# Substitutions in a nanobody against a cyclophilin-like protein

The target was the cyclophilin TM1367-like domain-containing protein from Candidatus Bathyarchaeota archaeon.

Target sequence: MSMDEFEIKIVSEGEELGRFIVKRGFSPRVFHALSNLLPKVGVVSIGNTYVCLNIGLKMGVEKFATDASMGDVGYSPYFQGLVFFTSASSEECRLIRTALIGRMLTPVERLKSLKDGAVVSVLRC

Starting nanobody, numbered sequentially along the chain: QLQLVESGGGLVQAGGSMRLSCAASRNILDYEMGWHRQAPGKQRELVAKIMLLLPYYADSVKGRFTISRDNTKNTVYLQMNSLKVEDTAVYYCAARLFSEPSWYWGQGTQVTVSS

A model of the two together, with the target as the first chain:
Amino acid sequence: MSMDEFEIKIVSEGEELGRFIVKRGFSPRVFHALSNLLPKVGVVSIGNTYVCLNIGLKMGVEKFATDASMGDVGYSPYFQGLVFFTSASSEECRLIRTALIGRMLTPVERLKSLKDGAVVSVLRC
Amino acid sequence: QLQLVESGGGLVQAGGSMRLSCAASRNILDYEMGWHRQAPGKQRELVAKIMLLLPYYADSVKGRFTISRDNTKNTVYLQMNSLKVEDTAVYYCAARLFSEPSWYWGQGTQVTVSS
Repeated sequence: MSMDEFEIKIVSEGEELGRFIVKRGFSPRVFHALSNLLPKVGVVSIGNTYVCLNIGLKMGVEKFATDASMGDVGYSPYFQGLVFFTSASSEECRLIRTALIGRMLTPVERLKSLKDGAVVSVLRC
Repeated sequence: QLQLVESGGGLVQAGGSMRLSCAASRNILDYEMGWHRQAPGKQRELVAKIMLLLPYYADSVKGRFTISRDNTKNTVYLQMNSLKVEDTAVYYCAARLFSEPSWYWGQGTQVTVSS
């Protein structure tokens, strides 16, 4: 593992739906917490501009983003989970208190196949 | 404990309109409120939900259904316009605190759309 970044994959029913990179420079506290937490089960919540995976991660955040772009990955203390932006987001990004943590390495559109309440695995690569 | 009671269901002809109401037993300000439906032989599916004042709609109902809430009455509404036979289902009011992954459910109200 690089000291500054690592990769995470999302798996549903044995199929990898996506990969993303988490970078220390975005949010060092979230980076550290994730490096020690995985693997986890995530529960899906769907928004207009995002797919969220509740993984039960309770922690504070130093800085919240005002906007997110398609393919950005964040952490939301409201959902206690990871947020994957499927389009540009401002109002929803702010509403859920997003801290940016990284970016998708694969097309984020694959996550749109997940339904609200679905259960997935979140694994370090 | 939060209780949810749906009303307003019934029989309507295709192309018609219907308004569902959901009365909550206590303040709903801190809840994401939603409507799900279950047609015979199908899994329950999310129809619409509202986070504060920001609505979300399933693609199948966009432009036809409108969710709204009145926090002073602890009530959530689903206005259903241009109804189709495939909208026939039991409609459930649901509530979820943002920090909890599970919904609380009402008992459901039947909506039947006849051609």

All structures and effects on binding here were computed rather than measured, so they are presumably reasonable guesses.

## 1. Y56N

Binding of the Y56N design was predicted to be far weaker than that of its parent, the starting nanobody. In CDR2, Y56 had rested against target I46, G47 and N48, and with asparagine there the binder could not be placed reliably. A short amide probably could not cover this stretch as an aromatic ring did.

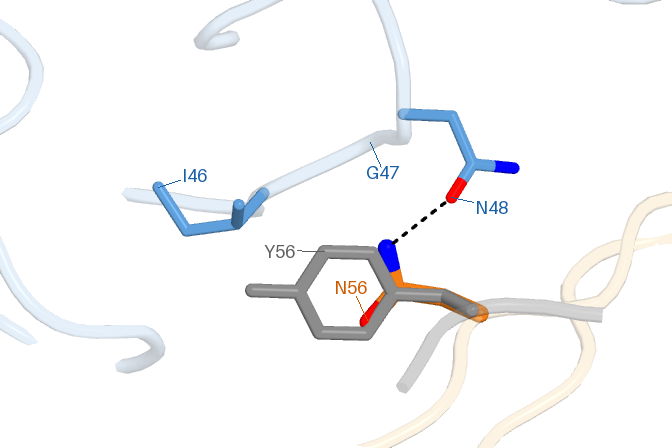
Y56N, with the old side chain in gray, the new one in orange and target I46, G47 and N48 in blue. These views use one predicted model apiece and draw its polar contacts as dashes; a bond that most other predictions lack is treated as absent in the text.

## 2. K49H

Once K49H was in the sequence, the expected affinity was much lower. K49, in CDR2, had donated a hydrogen bond to the backbone of target I46 and formed a salt bridge with target D116. The histidine design yielded no convincing complex. Being shorter and mostly uncharged, histidine was probably unable to take over either role.

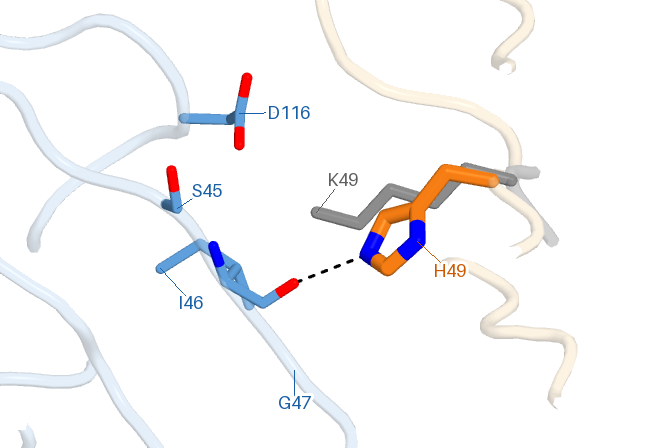
K49H beside target S45, I46, G47 and D116.

## 3. M51I

M51I was predicted to leave the nanobody better able to bind, and this design became the parent. The CDR2 methionine had lain against target L95 and I96, whereas isoleucine met target F79. Its compact, branched side chain may have suited this hydrophobic patch better than a long, flexible one.

Elsewhere, binder E32 gained a hydrogen bond to target S45 but came near the like charge of target D116. Binder K49 settled against that aspartate, while binder L46 lost touch with it.

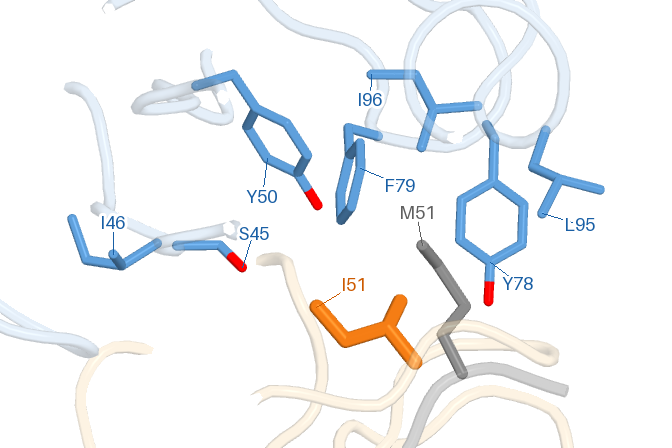
M51I among target residues including Y78, F79, L95 and I96.

## 4. L52I

For the L52I design, modelled binding was weaker than that of the M51I parent. Both isomers touched target Y78 from CDR2. With isoleucine, however, binder R96 and P101 lost their respective contacts with target G117 and V119, although new interactions included a hydrogen bond from binder K49 to target S45. Branching nearer the backbone may have shifted how the binder sat.

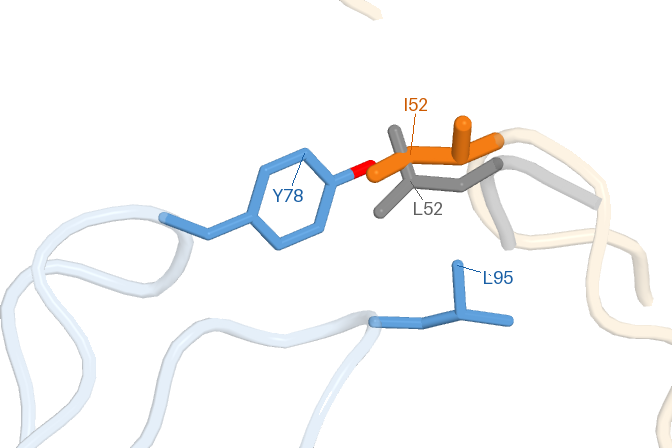
L52I beside target Y78 and L95.

## 5. L54D

With L54D in place, the computed affinity fell sharply. L54, in CDR2, had leaned on the target's helical residues E92 and L95, and no dependable binding arrangement emerged with aspartate. The substitution probably both removed hydrophobic contact and brought a negative charge close to the target glutamate.

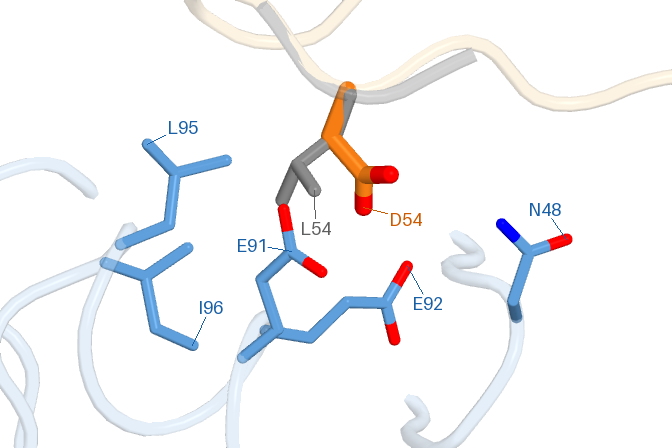
L54D with target N48, E91, E92, L95 and I96.

## 6. L52Y

L52Y was expected to make the nanobody less able to bind. Tyrosine kept the leucine's contact with target Y78, and the backbone of binder F98 gained a hydrogen bond to target N54, so the contacts did not explain the decline. Together with L52I, the result suggested a preference for leucine's particular size and shape.

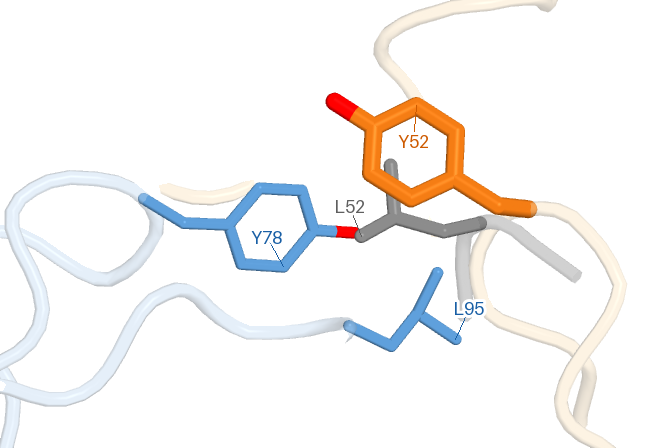
L52Y beside target Y78 and L95.

## 7. Y56N

Assessed this time on the M51I parent, Y56N gave far weaker predicted binding. The tyrosine had still covered target I46, G47 and N48, and its replacement again left the binder's placement uncertain. The improvement at binder position 51 apparently had not reduced the need for this ring.

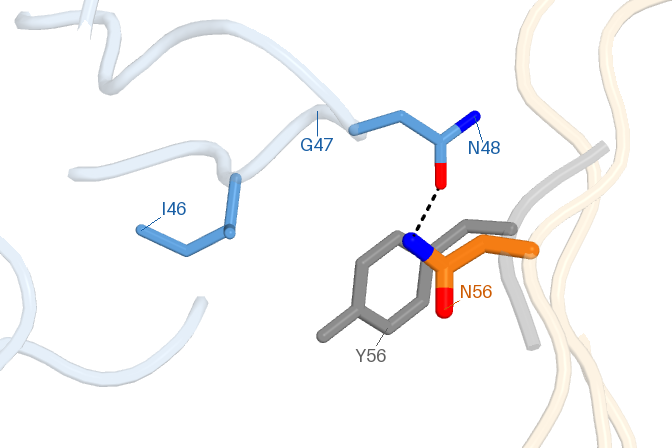
Y56N beside target I46, G47 and N48.

## 8. Y56F

Once Y56F was introduced, the modelled affinity was lower. Phenylalanine lay against target I46, G47 and N48 just as tyrosine had, and the penalty was milder than with asparagine. The ring therefore seemed to supply much of this position's value. The hydroxyl appeared to help too, though no specific contact showed why.

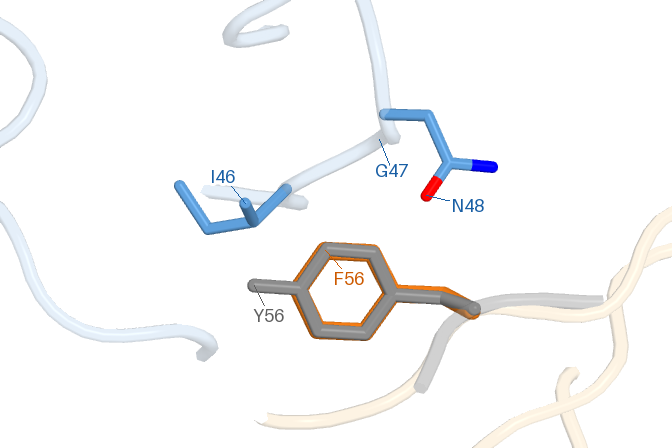
Y56F beside target I46, G47 and N48.

## 9. S99W

S99W was predicted to leave the nanobody far less able to bind. S99, in CDR3, had only grazed target V43 and N54, yet the tryptophan design had no well-defined position on the target. Light contact need not mean spare room, and the bulky indole may have crowded the interface or bent the loop.

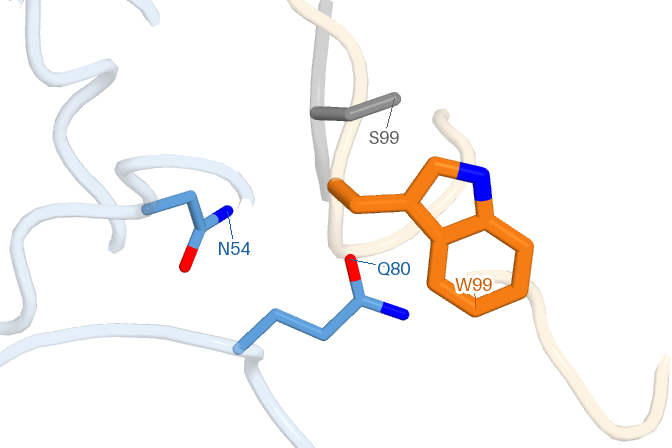
S99W near target N54 and Q80.

## 10. F98Y

The computed binding of the F98Y design was weaker than the parent's. F98, in CDR3, had nestled against target Y78 and F79, and tyrosine kept only the Y78 contact. The added hydroxyl may have been poorly accommodated in this aromatic patch. Among other shifts, binder S99 reached target Q80, while binder R96 and P101 drew away from target G117 and V119.

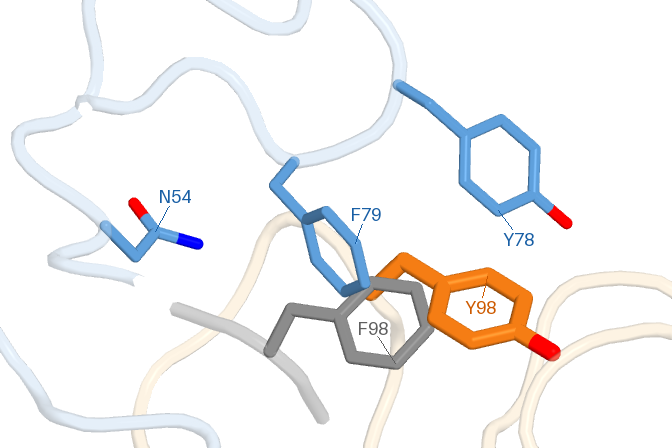
F98Y with target N54, Y78 and F79.

## 11. K49L

With K49L in the sequence, the expected affinity dropped steeply. Lysine had bonded to the backbone of target I46 and paired with target D116, and leucine gave no trustworthy complex. Since histidine had also fared badly, the position seemed to need a long side chain ending in a positively charged hydrogen bond donor.

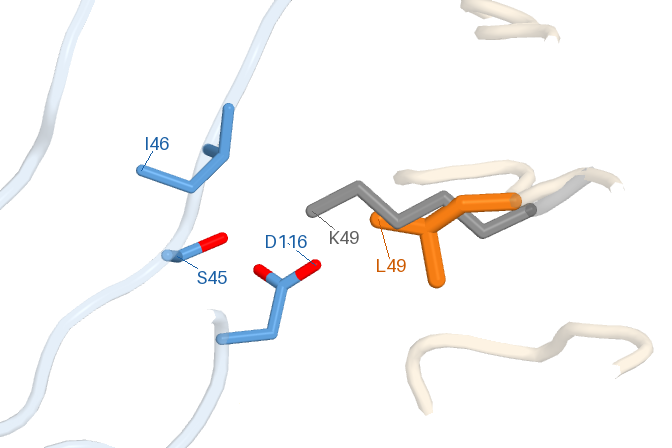
K49L laid onto the parent's pose, with target S45, I46 and D116.

## 12. I51F

I51F was expected to reduce the nanobody's ability to bind. Phenylalanine touched target I96 instead of F79. Binder L52 also lost contact with target Y78, and binder R96 lost its hydrogen bond to the backbone of target V44, which new contacts at binder L46 and K49 apparently did not offset. Like methionine, phenylalanine may have been too long to sit where isoleucine did.

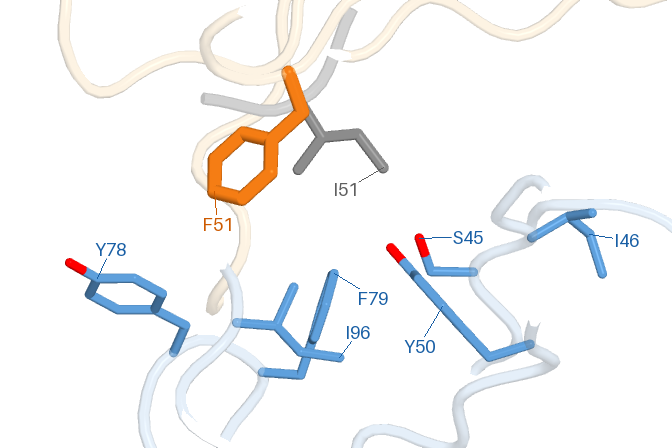
I51F among target residues including Y50, Y78, F79 and I96.

## 13. P101D

For the P101D design, predicted binding was much weaker than the parent's. P101, in CDR3, had sat against target V119, and with aspartate the binding mode could not be resolved with confidence. A carboxylate was probably a poor partner for this nonpolar strand residue, and losing proline's rigidity may also have loosened the loop.

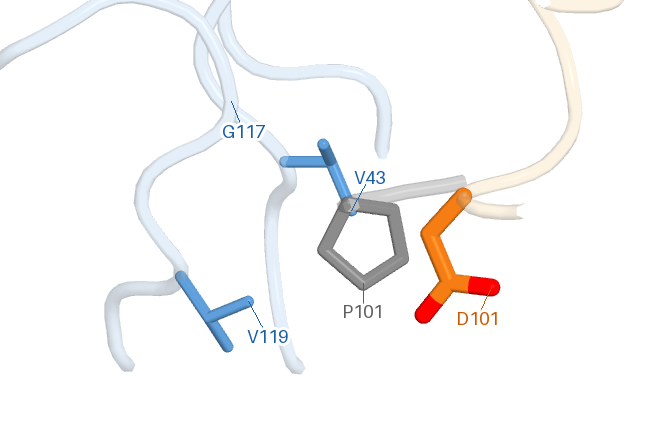
P101D near target V43, G117 and V119.

## 14. W103Y

Once W103Y was present, the computed affinity was lower. W103, in CDR3, had rested on target D116, and tyrosine kept that contact while adding a hydrogen bond to it. Binder K49 gained contact with target I46, but binder R96 and P101 lost theirs with target G117 and V119. The new bond may have been worth less than the fit that the larger ring supported.

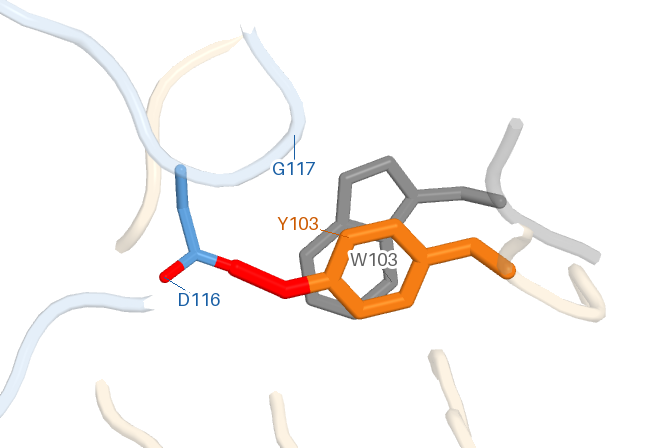
W103Y beside target D116 and G117.

## 15. L53E

L53E was predicted to make the nanobody better able to bind, and it joined M51I in the parent. Neither leucine nor glutamate at this CDR2 position touched the target consistently, so direct contacts did not explain the gain. A charged residue may simply have suited a solvent-facing position better.

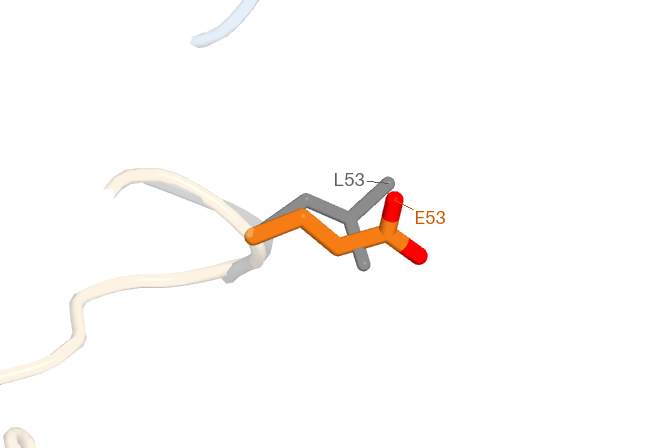
L53E, with no target residue close enough to be drawn.

## 16. E32Q

Modelled binding of the E32Q design was far stronger than that of the M51I/L53E parent, and the substitution was kept. E32, in CDR1, had formed a hydrogen bond with target S45 while holding its negative charge near target D116. Glutamine, similar in shape but neutral, preserved the bond, so relief of repulsion was the likely benefit.

Target S45 also gained a hydrogen bond from binder R96 and a contact with binder F98. Binder R96 left target G117, and binder K49 lay less snugly against target D116 while keeping its salt bridge.

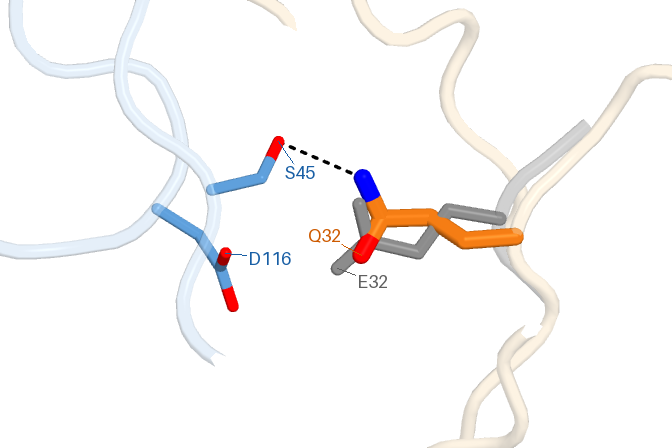
E32Q beside target S45 and D116.

## What this target wants from a binder

The best design carried E32Q/M51I/L53E and was predicted to bind far more strongly than the starting nanobody.

Final sequence: QLQLVESGGGLVQAGGSMRLSCAASRNILDYQMGWHRQAPGKQRELVAKIILELPYYADSVKGRFTISRDNTKNTVYLQMNSLKVEDTAVYYCAARLFSEPSWYWGQGTQVTVSS

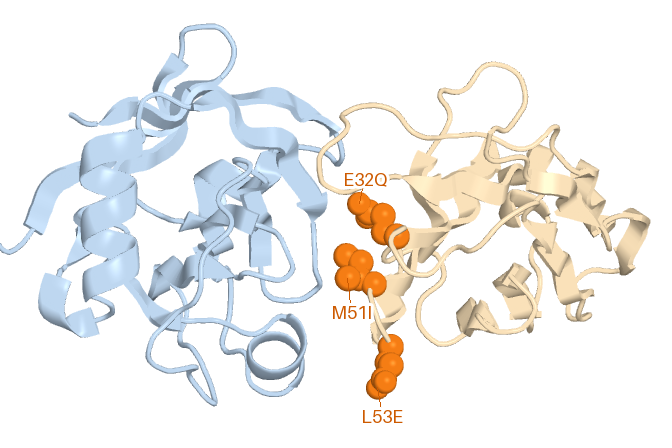
The final complex, with the target in pale blue, the binder in pale orange and the E32Q/M51I/L53E side chains as orange spheres.

The predictions favored positive or neutral partners around target S45 and D116. Binder K49 and R96 formed salt bridges with the aspartate and hydrogen bonds to the target backbone, W103 laid a large ring against it, and Q32 bonded to the serine without bringing a like charge.

Around this polar center, the predictions favored closely fitted nonpolar side chains. Binder I51, L52 and F98 covered the patch at target Y78 and F79, binder L54 met the helix at target L95, and binder P101 met target V119. Along target I46 to N48, tyrosine did best at binder position 56. At the margins, the binder fared better with a small serine at 99 and a glutamate at 53.

The substitutions to avoid, by these predictions, were those that removed the binder's lysine at 49 or ring at 56, placed an acid at 32, 54 or 101, or added bulk at 51, 52 or 99. Even the conservative L52I, Y56F, F98Y and W103Y lowered the expected affinity.